The target is a bacterial bleomycin resistance protein.

Target sequence: MADANSATRAAGRARVKSSTPVFLVGDIQATISWYQRIGFEAEYFPPGFGILSRDDVRIFVQGHPGYKRPHDPGRYERDAWDLYIETDNVAALFAEFSDQPEVEITGALSERDYGQIEFEVTDPNGYVLVFAQPSDS

Starting binder sequence: MSLVEKLARKEMTIEEFEELAAILEEYVRKNRDRFTAGFLLASGYWAGSTRYYAGEDTPEGIEQAYDHLAFFLEMVESN

In silico complex, binder last:
Amino acid sequence: MADANSATRAAGRARVKSSTPVFLVGDIQATISWYQRIGFEAEYFPPGFGILSRDDVRIFVQGHPGYKRPHDPGRYERDAWDLYIETDNVAALFAEFSDQPEVEITGALSERDYGQIEFEVTDPNGYVLVFAQPSDS
Amino acid sequence: MSLVEKLARKEMTIEEFEELAAILEEYVRKNRDRFTAGFLLASGYWAGSTRYYAGEDTPEGIEQAYDHLAFFLEMVESN
């Protein structure tokens, strides 16, 4: 049985449920259109807020005209990931994205030493999305 | 002159941007069952962006604050 103090604190420890990345972008409508090409749905609240979603993945976009994402290509050997997305079929998703002529695949489908099969796309603002599936799934 | 008239005439002070944004936020919160979850998030965005841009207190920031607050008002009135 729980002690009396446990019985009065609440039904349990508060749980965190999910996170939603927030991308600051210079051209919100162009950004929304690009994500729709890779199967995201969008809810646009002009002039500068959008909610992108595909399945359980949600991204907020906030528009600031003229904004350019800070980028220092000489500082690191590779661009940092901005979002790492697990999928149940990374090969099928890679094929789907490869069929989109205005979507730049910036990292081809490959198996990584850390046990993931993944590919990388970069959005028009320079945000780097990695889609991945465990190698043994 | 009402805050809405001041907005339409672009005759608001920084304090009045905050005041009208707060009135609209409170209205949305008190009537949340009339708005979608996405709209509730958007209302926070419009209020926050209005405050941010008005607080820059530059001609460019003030114009952005007007634009964001006008959209907020229009969207609230449309629901």

All structures and outcomes described here are computed predictions, plausible but not confirmed by measurement.

## Mutant 1

The binder mutations F39->I (helix 3) and H68->R (helix 4) are together expected to enhance affinity. Isoleucine gives up most of the phenylalanine's packing against target F45, while arginine, like histidine, lies against target P47. These contacts do not explain the gain, and neither mutation can be credited alone. This mutant becomes the parent.

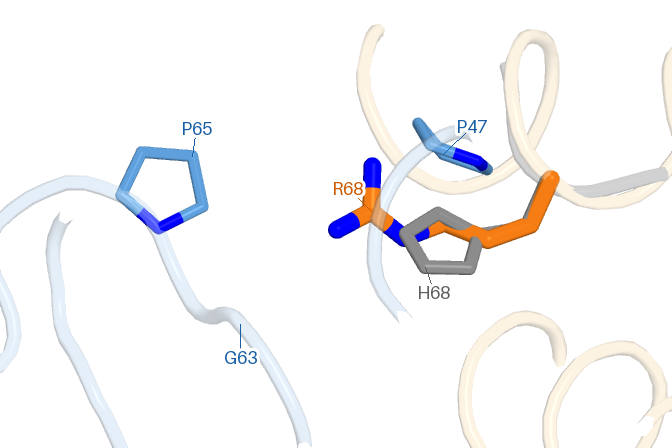
Binder H68->R is shown with the old side chain in gray, the new one in orange, and target P47, G63 and P65 in blue. These views use one predicted model apiece and draw its polar contacts as dashes; the text counts only contacts that most of the models share.

## Mutant 2

The calculation strongly disfavors Y45->Q with W46->Q, both in helix 3. In the parent, binder Y45 contacts target G48, F49 and Q62, and binder W46 covers target F45; they hydrogen-bond to the target backbone at G48 and P46, respectively. The mutant cannot be placed reliably, perhaps because too much aromatic surface is lost. The parent is kept.

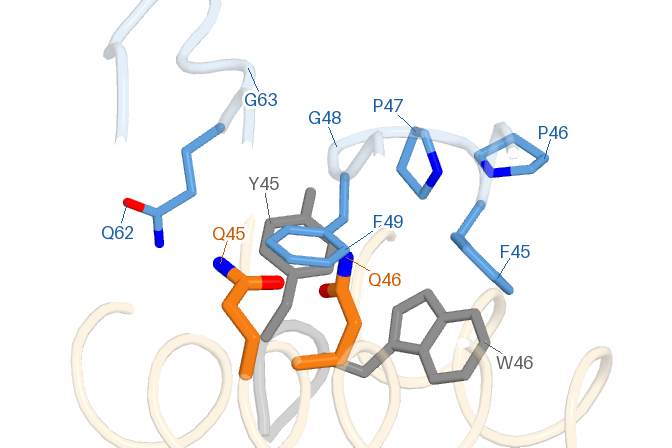
Binder Y45->Q and W46->Q are shown with target F45, P46, G48, F49 and Q62.

## Mutant 3

L24->F (helix 2) with Y53->F (helix 3) leaves predicted affinity about the same, and neither is carried forward. Binder position 24 has no persistent target contact with either side chain. Binder F53 still packs against target H64 but cannot form the tyrosine's hydrogen bond to it, suggesting that the ring matters more than the hydroxyl.

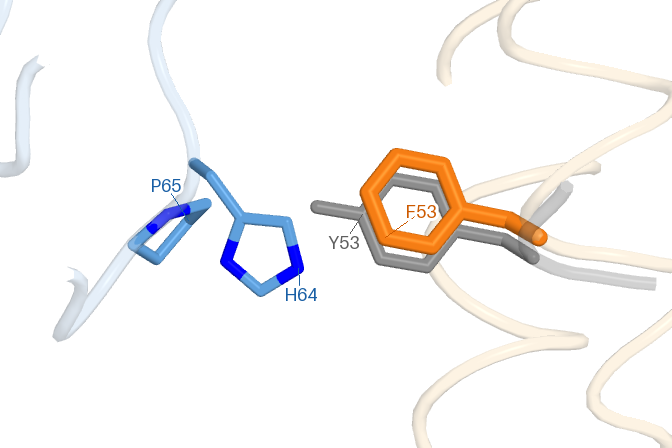
Binder Y53->F is shown with target H64 and P65.

## Mutant 4

Combining Y45->H with R68->Y is expected to reduce affinity, so the parent stands. Binder H45 keeps the tyrosine's contacts and adds a hydrogen bond to target Q62, and binder Y68 stays against target P47. The contacts offer no clear cause, but an extra hydrogen bond evidently does not guarantee improvement.

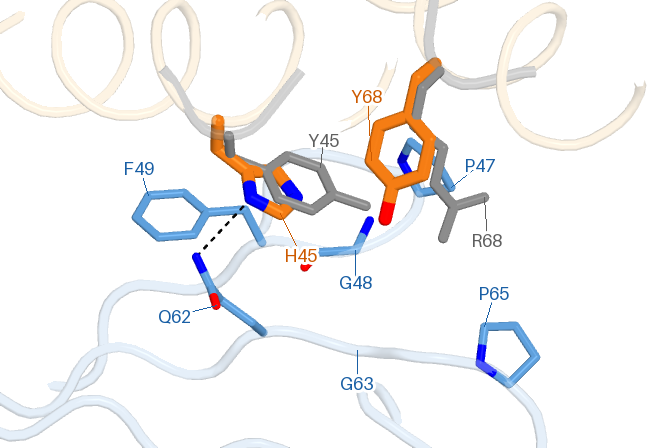
Binder Y45->H and R68->Y are shown with target P47, G48, F49 and Q62.

## Mutant 5

A42->I, in helix 3, is strongly disfavored and is not retained. The alanine's methyl group sits against target F45 and F49, whereas the isoleucine mutant has no dependable modelled binding mode. A larger, branched side chain probably keeps the helix from approaching these two rings.

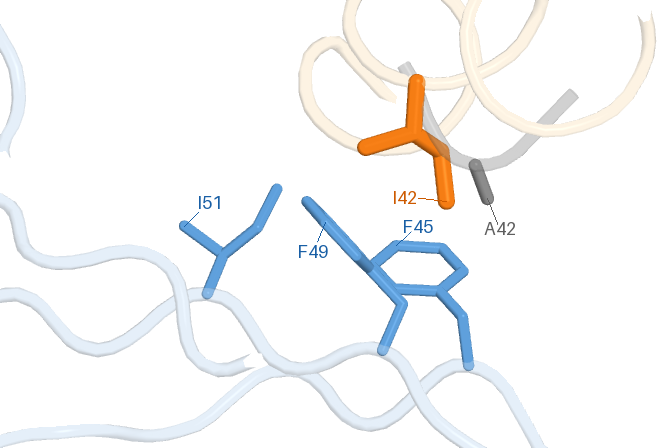
Binder A42->I is shown with target F45, F49 and I51.

## Mutant 6

The calculation is essentially indifferent to Y45->F paired with F71->W in helix 4, and the parent is unchanged. Binder position 45 loses its hydrogen bond to the target G48 backbone but still contacts target G48, F49 and Q62. Binder W71 covers target P46 and P47 as phenylalanine does. The hydrogen bond appears dispensable, and the larger ring tolerated.

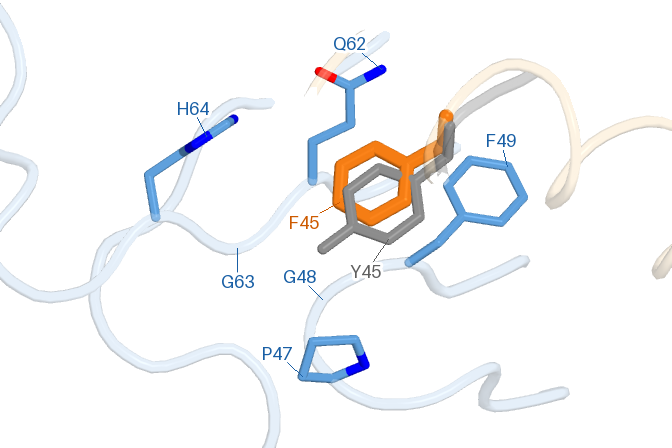
Binder Y45->F is shown with target G48, F49 and Q62.

## Mutant 7

On its own, Y45->N is expected to enhance affinity, and it is carried forward. The short, polar asparagine retains packing against target F49 but gives up the contacts with target G48 and Q62, including the backbone hydrogen bond. The gain belongs to this mutation, although the reduced contacts do not account for it.

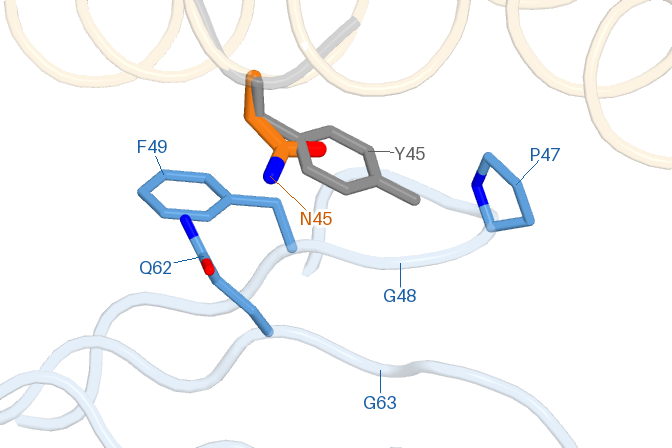
Binder Y45->N is shown with target G48, F49 and Q62.

## Mutant 8

I39->E together with F71->H is favored by the calculation, giving a new parent. Binder E39, like isoleucine, only grazes target F45. Histidine keeps a flat ring against target P46 and P47, and binder D67 now also meets P47. More polar side chains may suit these positions, but their separate contributions are unresolved.

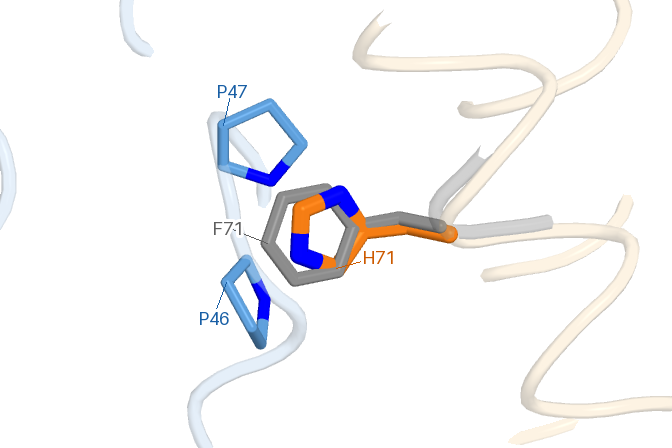
Binder F71->H is shown with target P46 and P47.

## Mutant 9

G38->M and W46->Y, both in helix 3, are expected to reduce affinity greatly and are dropped. Methionine packs against target E43, F45 and I51, which glycine scarcely reaches. Binder Y46 preserves the contact with target F45 and the hydrogen bond to the P46 backbone, and binder E39 and M75 gain packing on target F45. Despite the added contacts, methionine may crowd the helix, or tyrosine may replace the larger indole poorly.

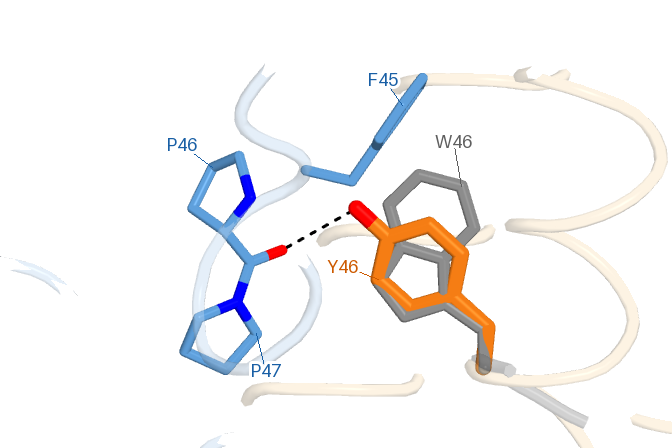
Binder W46->Y is shown with target F45, P46 and P47.

## Mutant 10

Pairing G38->Y with Y53->L is heavily disfavored, and the parent remains. The mutant's placement is too uncertain to assign contacts. Tyrosine adds bulk where binder G38 skims target E43, F45 and I51, while leucine removes the side chain that packs and hydrogen-bonds with target H64. Either could be responsible.

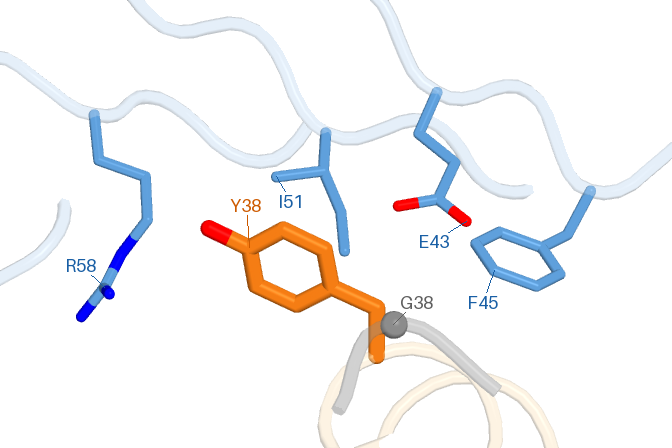
Binder G38->Y is shown with target E43, F45, I51 and R58.

## Mutant 11

For D67->S with R68->E, neighbors in helix 4, reduced affinity is expected, and neither is kept. Serine largely loses the aspartate's contact with target P47. Glutamate still meets P47 but lacks the hydrogen bond that binder R68 makes to the target G63 backbone in the current parent. A carboxylate cannot donate to a backbone carbonyl, which may contribute to the decline.

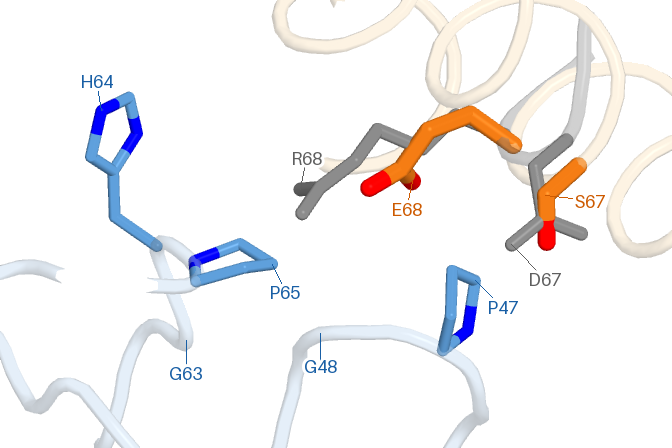
Binder D67->S and R68->E are shown with target P47, G63 and P65.

## Mutant 12

The calculation disfavors G38->L with N45->E, leaving the parent in place. Leucine turns the glycine's marginal contacts with target E43, F45 and I51 into packing, and binder E45 reaches target Q62 as well as F49. Crowding at binder position 38 or the cost of partly burying a charge at 45 could outweigh the added contact.

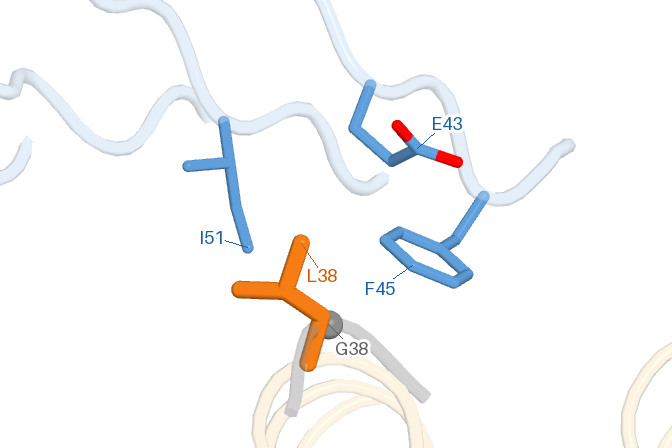
Binder G38->L is shown with target E43, F45 and I51.

## Mutant 13

N45->Q plus Y53->L is expected to reduce affinity sharply and is not adopted. Glutamine keeps the asparagine's contact with target F49 and extends to target Q62, but leucine loses the tyrosine's hold on target H64 and finds no lasting replacement. That loss is a plausible cause, though the pair does not isolate it.

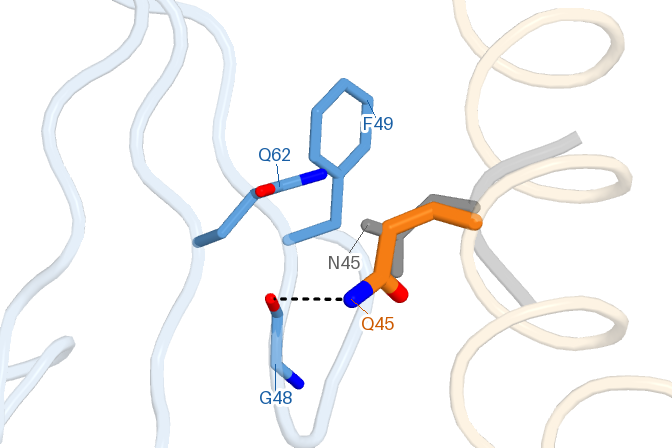
Binder N45->Q is shown with target G48, F49 and Q62.

## Mutant 14

Y53->S alone is strongly disfavored, so tyrosine stays. Both the packing and the hydrogen bond with target H64 disappear, and serine makes no consistent target contact. Since phenylalanine is tolerated in mutant 3, the penalty probably reflects loss of the ring that lies against the target's imidazole.

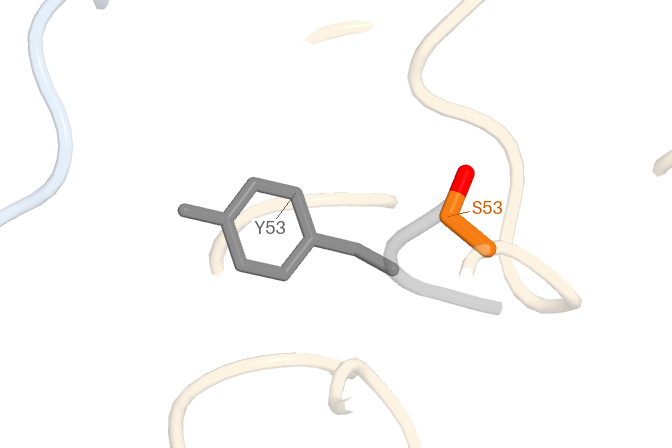
Binder Y53->S is shown with the parent overlaid on the new pose and no target residue near enough to draw.

## Mutant 15

With L41->M (helix 3) and R68->F, expected affinity falls steeply, and the parent is retained. Methionine keeps the leucine's contacts with target F49 and F60 but loses I51. Binder F68 touches target P47 and G48 but cannot hydrogen-bond to target G63, and binder Q64 loses contact with target P65. Poorer hydrophobic fit and the losses along helix 4 may both contribute.

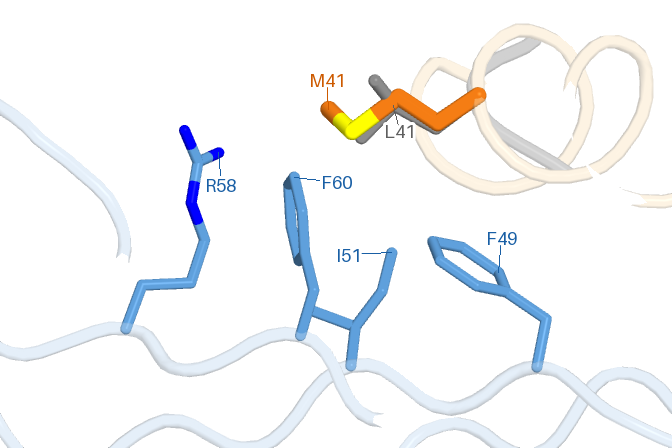
Binder L41->M is shown with target F49, I51, R58 and F60.

## Mutant 16

T36->Y, in a binder loop, combined with Y53->H is heavily disfavored and is set aside. Binder Y36 packs and hydrogen-bonds with target E43, which threonine only brushes. Binder H53 remains against target H64 without the hydrogen bond. That bond seems expendable in mutant 3, so the smaller, more polar ring or the bulkier loop residue is a likelier cause.

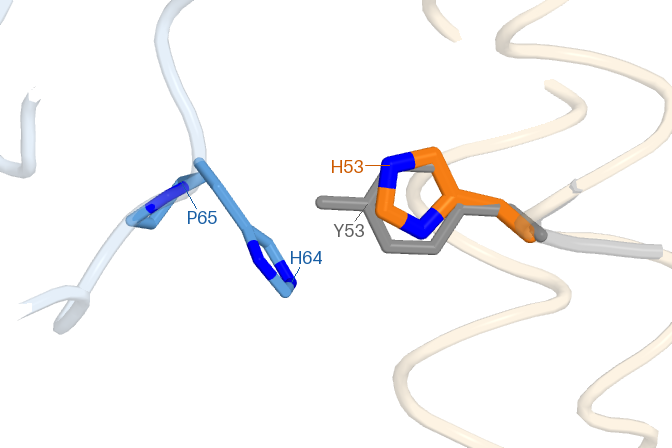
Binder Y53->H is shown with target H64 and P65.

## Mutant 17

H71->V is expected to reduce affinity greatly, and histidine is kept. Histidine spans target P46 and P47, whereas valine reaches only P47, and binder D67 also loses its contact with that proline. Aromatic faces pack well against proline rings, which may explain why phenylalanine, tryptophan and histidine are all accommodated here.

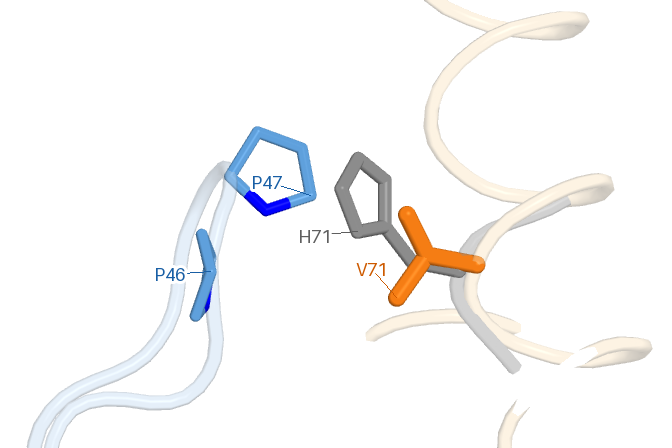
Binder H71->V is shown with target P46 and P47.

## Final design and target preferences

The best design overall is mutant 8, which the calculation favors over the start by a wide margin. Its net mutations are F39->E, Y45->N, H68->R and F71->H.

Final binder sequence: MSLVEKLARKEMTIEEFEELAAILEEYVRKNRDRFTAGELLASGNWAGSTRYYAGEDTPEGIEQAYDRLAHFLEMVESN

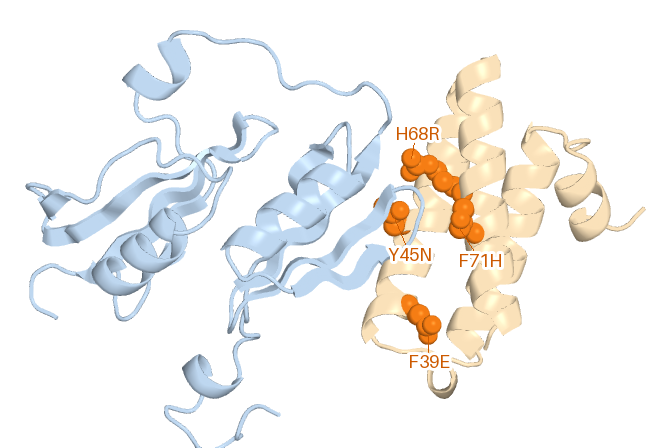
The final complex is shown with the target in pale blue, the binder in pale orange, and side chains that differ from the start as orange spheres.

The predictions favor a binder whose helices 3 and 4 fit closely against the target's aromatic strand residues and loop prolines. Single mutations give the clearest guidance: a small alanine at binder position 42 against target F45 and F49, asparagine in preference to tyrosine at 45 beside target F49, a ring at 53 against target H64, and a ring at 71 across target P46 and P47. Tyrosine or phenylalanine appears suitable at 53.

Paired mutations give weaker support for keeping binder G38, L41 against target F49, I51 and F60, and D67 against target P47. The same holds for binder W46 and R68, which combine packing with hydrogen bonds to the target backbone at P46 and G63, respectively. Binder position 39 need not be hydrophobic.

The predictions disfavor added bulk at binder position 42, and probably at 38, as well as loss of the rings at 53 and 71. Extra contacts or hydrogen bonds alone are a poor guide to predicted affinity.